The target is the Peptidase M15A C-terminal domain-containing protein from Prokaryotic dsDNA virus sp.

Target sequence: MTVQYKHFLLSEFDSPDLPGSGAKYMNRDFLNMLDLAADICKLQFIIVEGYRTKKQNYRLSGASNNSHLVGRAVVLECKNANKRYKMIAALLESGFTRIGIGRDQKTIYCDNDNLKPDMIWLY

Starting minibinder sequence: DEFEREVAEILKEFRAAHAISQELLEAWKKSKSPKERERYERLLEEQERRKAQLVAQILEVLRRQEEEEEENQ

Here is the predicted structure of the unmutated complex.
């Protein structure tokens, strides 16, 4: 695959049990939106979780319909309050309407799953 | 519920503010005088401050929701 993104490598989105899965299964519209968000806020996004195989999702006790299974979701590391504001604003500006904020203040989740309602929540 | 409705309204306001920012940026690109550009830059700064305030409001709504959940424990 010769598709290039400015702010990340596709392997950063791999399910840990399936090398190459980020390049194969991550949704391209999602990746374009995330790349734009990183460009807007000028921050390096650290990918905690990207694509999940069904096996990996089961290990994590994930919902059977979660957006990681279709390559439309990511969990990003976010441990800094000032960066959190910038990351949220950039995600919204790039088009995300579904953003989760970790109660432990260490992560931010986003997805572009068109089958789910717009929302921002704590998890 | 009420918190979900509050967040949805703030998100709607954020999208509206961002649309204004995009229109102002296009106007800035087309402007032919330094005075016009300066005016658009000031209006853009105003929208950036509003968007930052709206993100802070979202986080405050979520904090209130968490606080209410703790009080009901």
């Amino acid at each position: 695959m010769t598709v290039q993104y400015k702010h990340f490598l596709l392997s950063e989105f791999d399910s840990p049990d399936l090398p190459g899965s980020g390049a194969k299964y991550m949704n391209r519209d999602f990746l374009n939106m995330l790349d734009l968000a990183a460009d807007i806020c000028k921050l390096q996004f650290i990918i905690v979780e990207g694509y999940r195989t069904k096996k990996q999702n089961y290990r994590l006790s994930g919902a059977s319909n979660n957006s990681h299974l279709v390559g439309r979701a990511v969990v990003l590391e976010c441990k800094n309050a000032n960066k959190r504001y910038k990351m949220i604003a950039a995600l919204l500006e790039s088009g995300f309407t579904r953003i989760g904020i970790g109660r432990d203040q260490k992560t931010i989740y986003c997805d572009n799953d068109n089958l789910k309602p717009d929302m921002i929540w704590l998890y | 519920d009420e918190f979900e409705r509050e967040v949805a309204e703030i998100l709607k306001e954020f999208r509206a503010a961002h649309a204004i920012s995009q229109e102002l940026l296009e106007a800035w690109k087309k402007s032919k005088s330094p005075k016009e550009r300066e005016r658009y830059e000031r209006l853009l700064e105003e929208q950036e401050r509003r968007k930052a305030q709206l993100v802070a409001q979202i986080l405050e709504v979520l904090r209130r929701q968490e606080e209410e959940e703790e009080e009901n424990q």

All structures and binding effects described here, however plausible, are computed predictions rather than measurements.

## Variant 1: A56I, L62W, E66Y

Together, A56I, L62W and E66Y in binder helix 2 are predicted to weaken binding greatly relative to the starting design, the initial reference. Originally, A56 grazes target Y85, while L62 and E66 rest against target L122. The variant cannot be placed reliably on the target. Its larger side chains may crowd the interface, but no single mutation can be blamed.

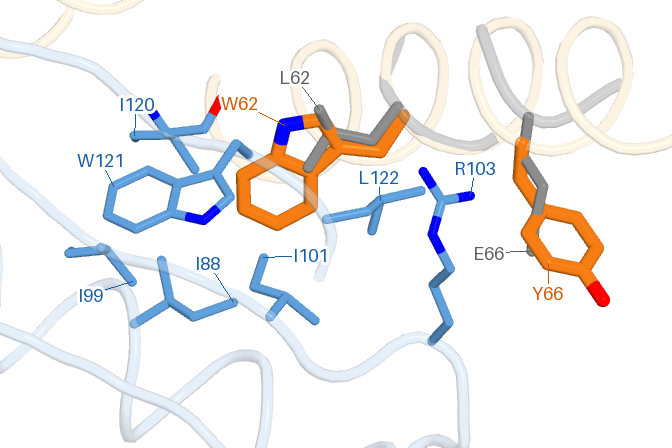
L62W and E66Y overlaid on the reference pose near target I101, R103 and L122, with old side chains gray, new ones orange and target residues blue. These views use one predicted model apiece and draw its polar contacts as dashes; the discussion ignores those that don't recur across predictions.

## Variant 2: E48D, I58M, L62Y

With E48D, I58M and L62Y in helix 2, predicted affinity falls sharply. In the reference, binder E48 lies near the similarly charged target E93, and I58 and L62 meet target I120 and L122, respectively. No dependable pose emerges, so disrupted hydrophobic packing is only a possible explanation.

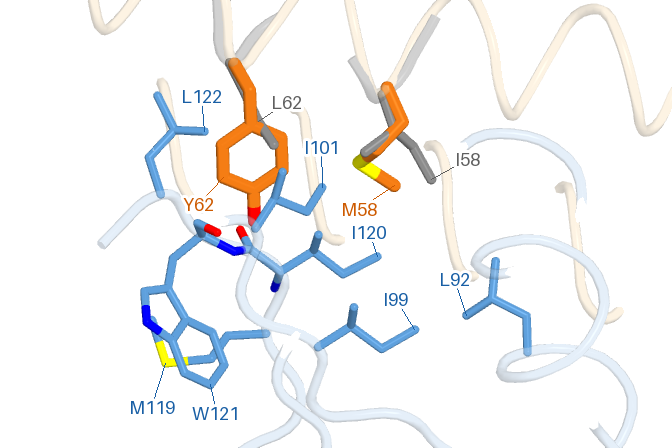
L62Y and I58M overlaid on the reference pose near target I101, I120 and L122.

## Variant 3: E36D

E36D leaves predicted affinity about the same and is not kept. The mutation shortens a helix 2 side chain while preserving its charge, and neither residue makes lasting contact with the target.

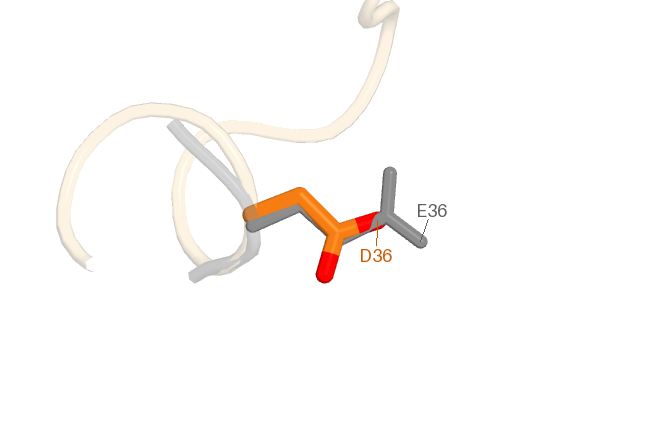
E36D, with the reference overlaid on the new pose and no target residue near enough to draw.

## Variant 4: K51Q, L62K, E69K

The helix 2 mutations K51Q, L62K and E69K are predicted to diminish binding severely. They remove the charge pairings of binder K51 with target E93 and binder E69 with target R103, and put a charge where leucine meets target L122. Any of these could contribute, but the variant's pose is too uncertain to reveal its contacts.

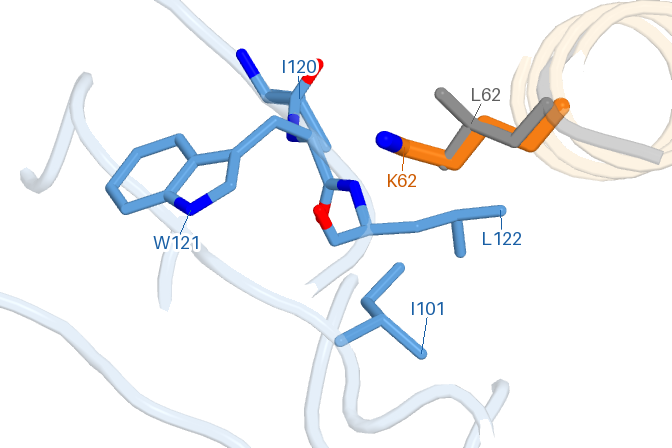
L62K overlaid on the reference pose beside target I101, I120, W121 and L122.

## Variant 5: E66L

E66L, near the end of helix 2, is predicted to strengthen binding, and this variant becomes the reference. Where glutamate lies against target L122, leucine leans on target R103. Elsewhere, binder L11, R15 and Q65 gain contacts with target D118, T97 and L122, respectively, while binder L11, F14 and L59 lose those with target L92, E93 and I88. Leucine may suit the aliphatic stretch of the arginine side chain, and it costs less to shield from water than a carboxylate does.

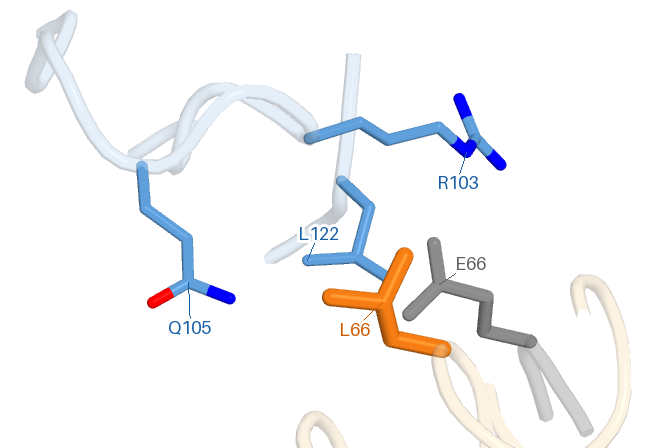
E66L with target R103, Q105 and L122.

## Variant 6: L11H, Q53P, E70R

Predicted affinity rises with L11H, Q53P and E70R, and all three are carried forward. In helix 1, H11 retains leucine's contacts with target D118 and I120 and also reaches T97 and M119. A polar ring plausibly suits this mixed polar and hydrophobic patch.

Helix 2 positions 53 and 70 have no persistent target contact before or after, although proline can distort a helix. Binder A52 loses its backbone hydrogen bond to target Y85, while binder R15 and L66 gain packing against target D118 and Q105, respectively. The contribution of histidine is not isolated.

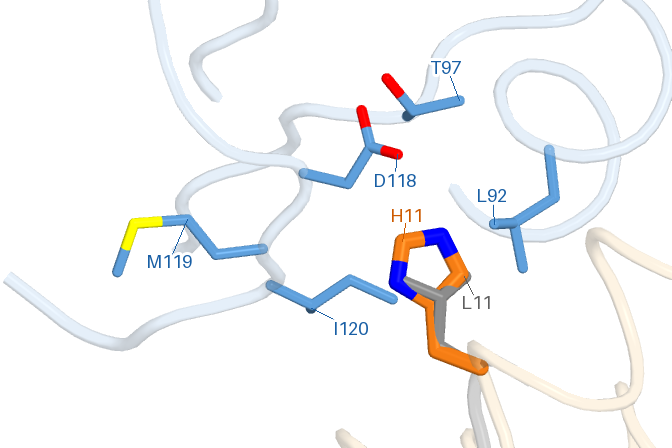
L11H with target T97, D118, M119 and I120.

## Variant 7: R15K

R15K in helix 1 has little effect on predicted binding, so arginine stays. Lysine preserves both the packing against target T97 and D118 and the salt bridge to D118, although binder H11 loses touch with target M119. Either long, positive side chain appears to serve.

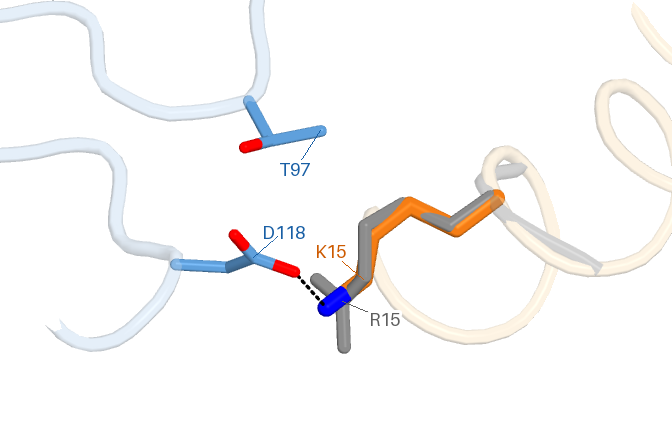
R15K with target T97 and D118.

## Variant 8: L62F, L66Q, E69K

Combining L62F, L66Q and E69K in helix 2 leaves predicted affinity essentially unchanged, and the reference stands. L62 contacts target Y85 and I101 in the current reference, whereas F62 meets target R84, I101, Q105 and L122. Q66 exchanges packing against target Q105 for a hydrogen bond to the target R103 backbone, and K69 only brushes R103, without the salt bridge. Binder V7 and I58 also lose target I120, and binder Q65 loses target L122. The gains and losses may cancel.

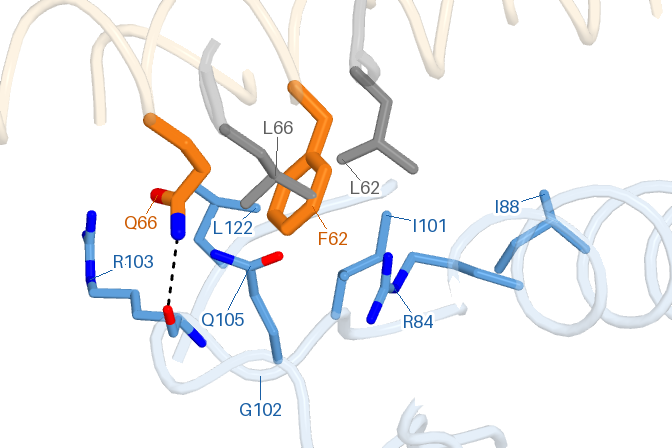
L62F and L66Q with target R84, I101, R103, Q105 and L122.

## Variant 9: D1S, H18R, R63D

D1S, H18R and R63D are jointly predicted to boost binding, giving a new reference. In helix 1, H18 only skims target L92, E93 and G95, whereas the longer R18 lies against E93 and hydrogen-bonds to its backbone. At the binder's N terminus, S1 gives up a marginal contact with target R103. In helix 2, D63 trades arginine's packing against target Y85 for a faint contact with target Q105. The new hydrogen bond is a plausible contributor, but this variant cannot separate the mutations.

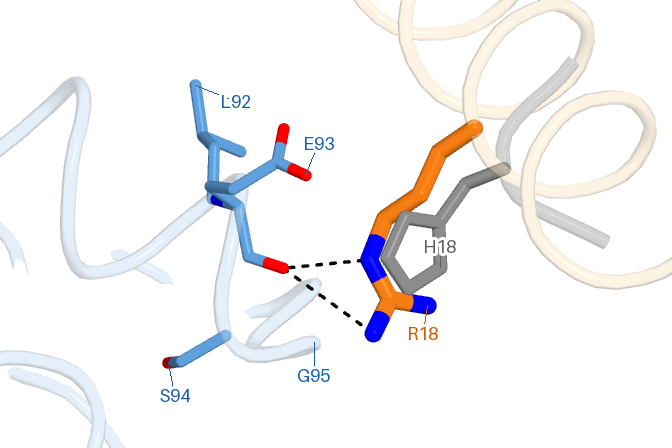
H18R with target L92, E93, S94 and G95.

## Variant 10: R18L

Predicted affinity holds roughly steady with R18L, which is not adopted. Leucine lacks arginine's hydrogen bond and close packing with target E93, and merely grazes target L92, E93 and G95. Those arginine contacts therefore seem dispensable and are unlikely to explain the preceding gain by themselves.

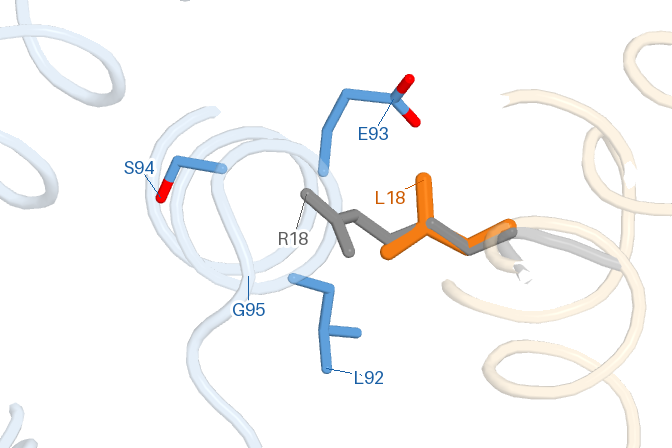
R18L with target L92, E93, S94 and G95.

## Variant 11: E48A

E48A is predicted neither to strengthen nor to weaken binding appreciably, and glutamate is retained. Alanine removes a negative charge from helix 2 near target E93 and makes no stable contact of its own. The apparent repulsion probably costs little.

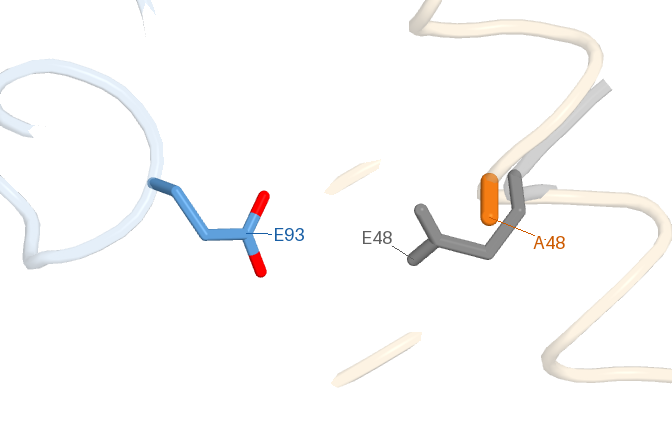
E48A with target E93.

## Variant 12: D63N

With D63N, predicted binding stays much the same, and the reference is unchanged. Both aspartate and its neutral counterpart touch target Q105 only lightly, suggesting that negative charge matters little at this helix 2 position.

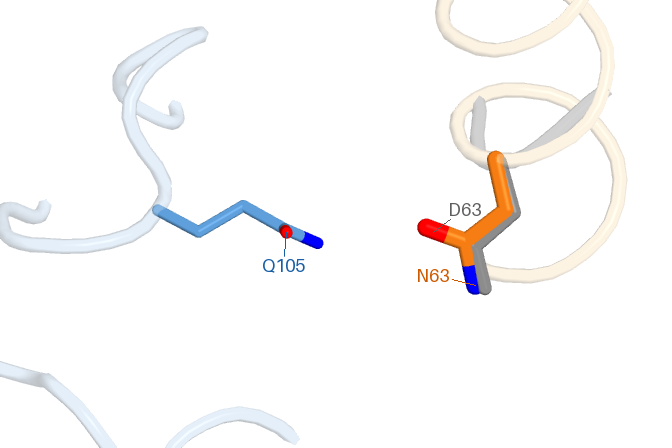
D63N with target Q105.

## Variant 13: V7Y, F14Q, V55L

V7Y and F14Q in helix 1, with V55L in helix 2, are predicted to weaken binding greatly. Y7 still meets target I120, and L55 still meets target Y85, I88 and A89. Q14 keeps phenylalanine's contact with target L92 but not with E93. Binder R18 even gains a hydrogen bond to the target L92 backbone, and binder L62 and L66 gain packing. The contacts thus do not readily explain so large a drop; loss of the aromatic surface at 14 or a poorer fit of the larger residues may be responsible.

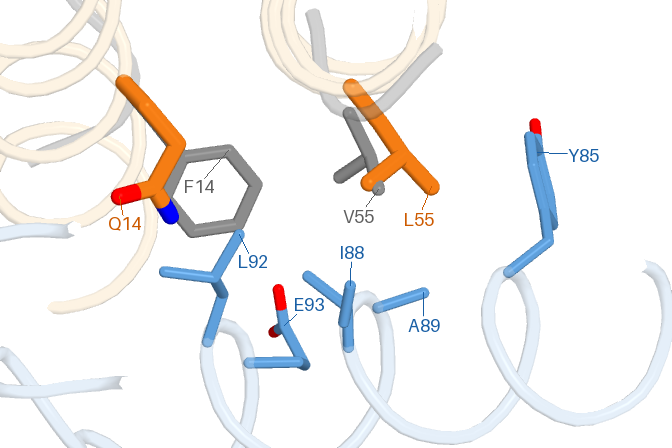
V55L and F14Q with target Y85, I88, A89, L92 and E93.

## Variant 14: R15L, L62M, E69K

When R15L, L62M and E69K are combined, predicted affinity falls. L15 remains against target T97 and D118 but cannot form the salt bridge, and K69 places a like charge beside target R103, glutamate's former partner. Binder F14 and R18 lose target E93, with R18 bonding to neighboring backbone instead. M62 extends leucine's contact with target L122 to I101, I120 and W121, but the electrostatic losses may outweigh this broader packing.

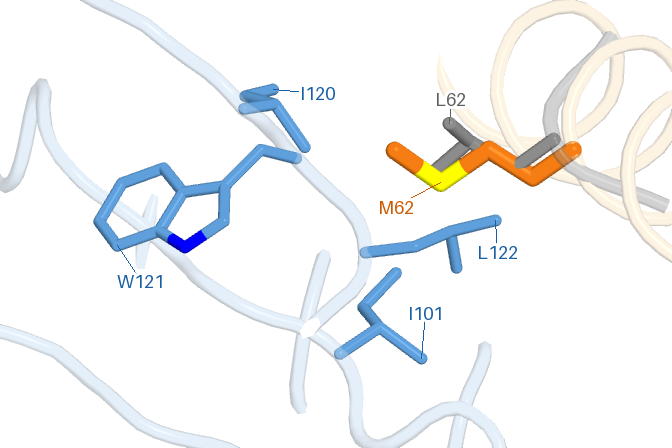
L62M with target I101, I120, W121 and L122.

## Variant 15: V7T, K51G, L59V

V7T, K51G and L59V are predicted to diminish binding. T7 stays against target I120, and V59 keeps target Y85 while adding I88. Glycine at 51 eliminates the salt bridge to target E93 and may destabilize helix 2. Among other shifts, binder H11 loses target D118, and binder V55 exchanges target Y85 for L92. The missing lysine is a reasonable suspect, though it is not tested alone.

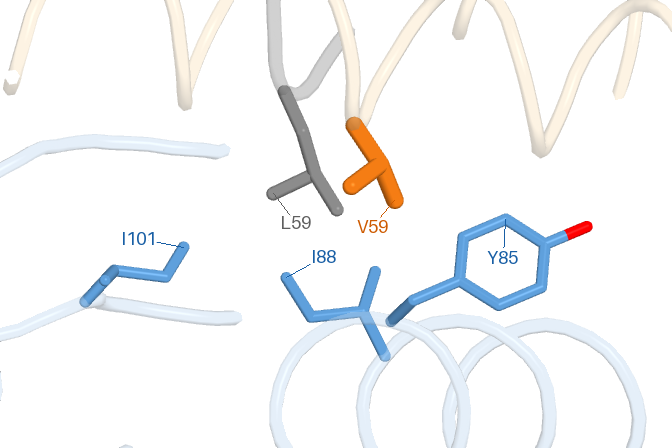
L59V with target Y85, I88 and I101.

## Variant 16: H11Y, Q65W, E69M

With H11Y, Q65W and E69M, predicted affinity falls steeply. Y11 keeps histidine's contacts, adds target L92 and hydrogen-bonds to the target T97 backbone. W65, like glutamine, rests on target L122, while M69 replaces the salt bridge to target R103 with packing against R103 and L122. Binder F3 newly reaches target I120, W121 and L122, but binder F14 and R18 lose packing with target E93, as does binder R15 with target T97. The added bulk may unseat helix 1, compounding the lost charge pair.

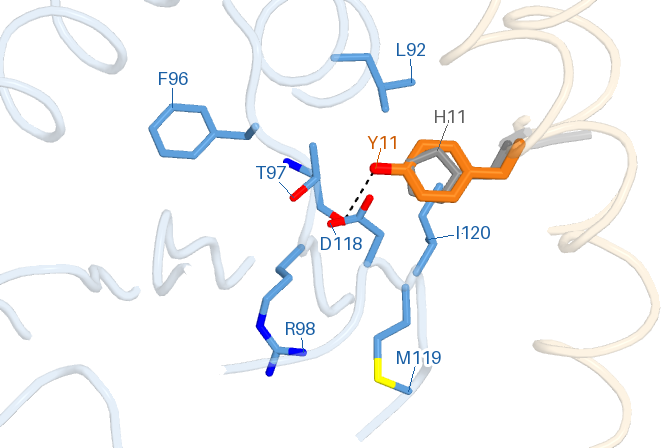
H11Y with target L92, T97, D118, M119 and I120.

## Final design and interface preferences

The best design is variant 9, which carries D1S, L11H, H18R, Q53P, R63D, E66L and E70R. It is predicted to bind far more strongly than the starting design, and its interface is modelled with confidence.

Final sequence: SEFEREVAEIHKEFRAARAISQELLEAWKKSKSPKERERYERLLEEQERRKAPLVAQILEVLDRQLEEERENQ

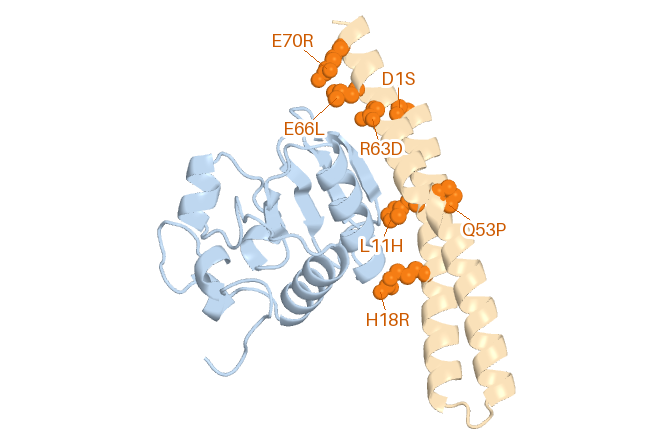
The final complex, with the target pale blue, the binder pale orange and side chains that differ from the start as orange spheres.

The predictions favor a hydrophobic center of moderately sized side chains: binder V7 and I58 on target I120, V55 and L59 around target Y85, and L62 on target L122, with aromatic F14 against target L92 and E93. Leucine is preferred over glutamate at binder position 66, the only gain traced to a single mutation. Binder H11 appears to suit the patch around target T97 and D118, although it arrives with other changes.

Around this center, the models favor complementary charges: arginine or lysine at binder position 15 for target D118, K51 for target E93, and E69 for target R103. Binder positions 18, 36, 48 and 63 tolerate the single substitutions tried. Combinations that remove salt bridges or enlarge central residues are generally best avoided, although variant 8 absorbs both kinds of change. Additional contacts alone do not ensure higher predicted affinity.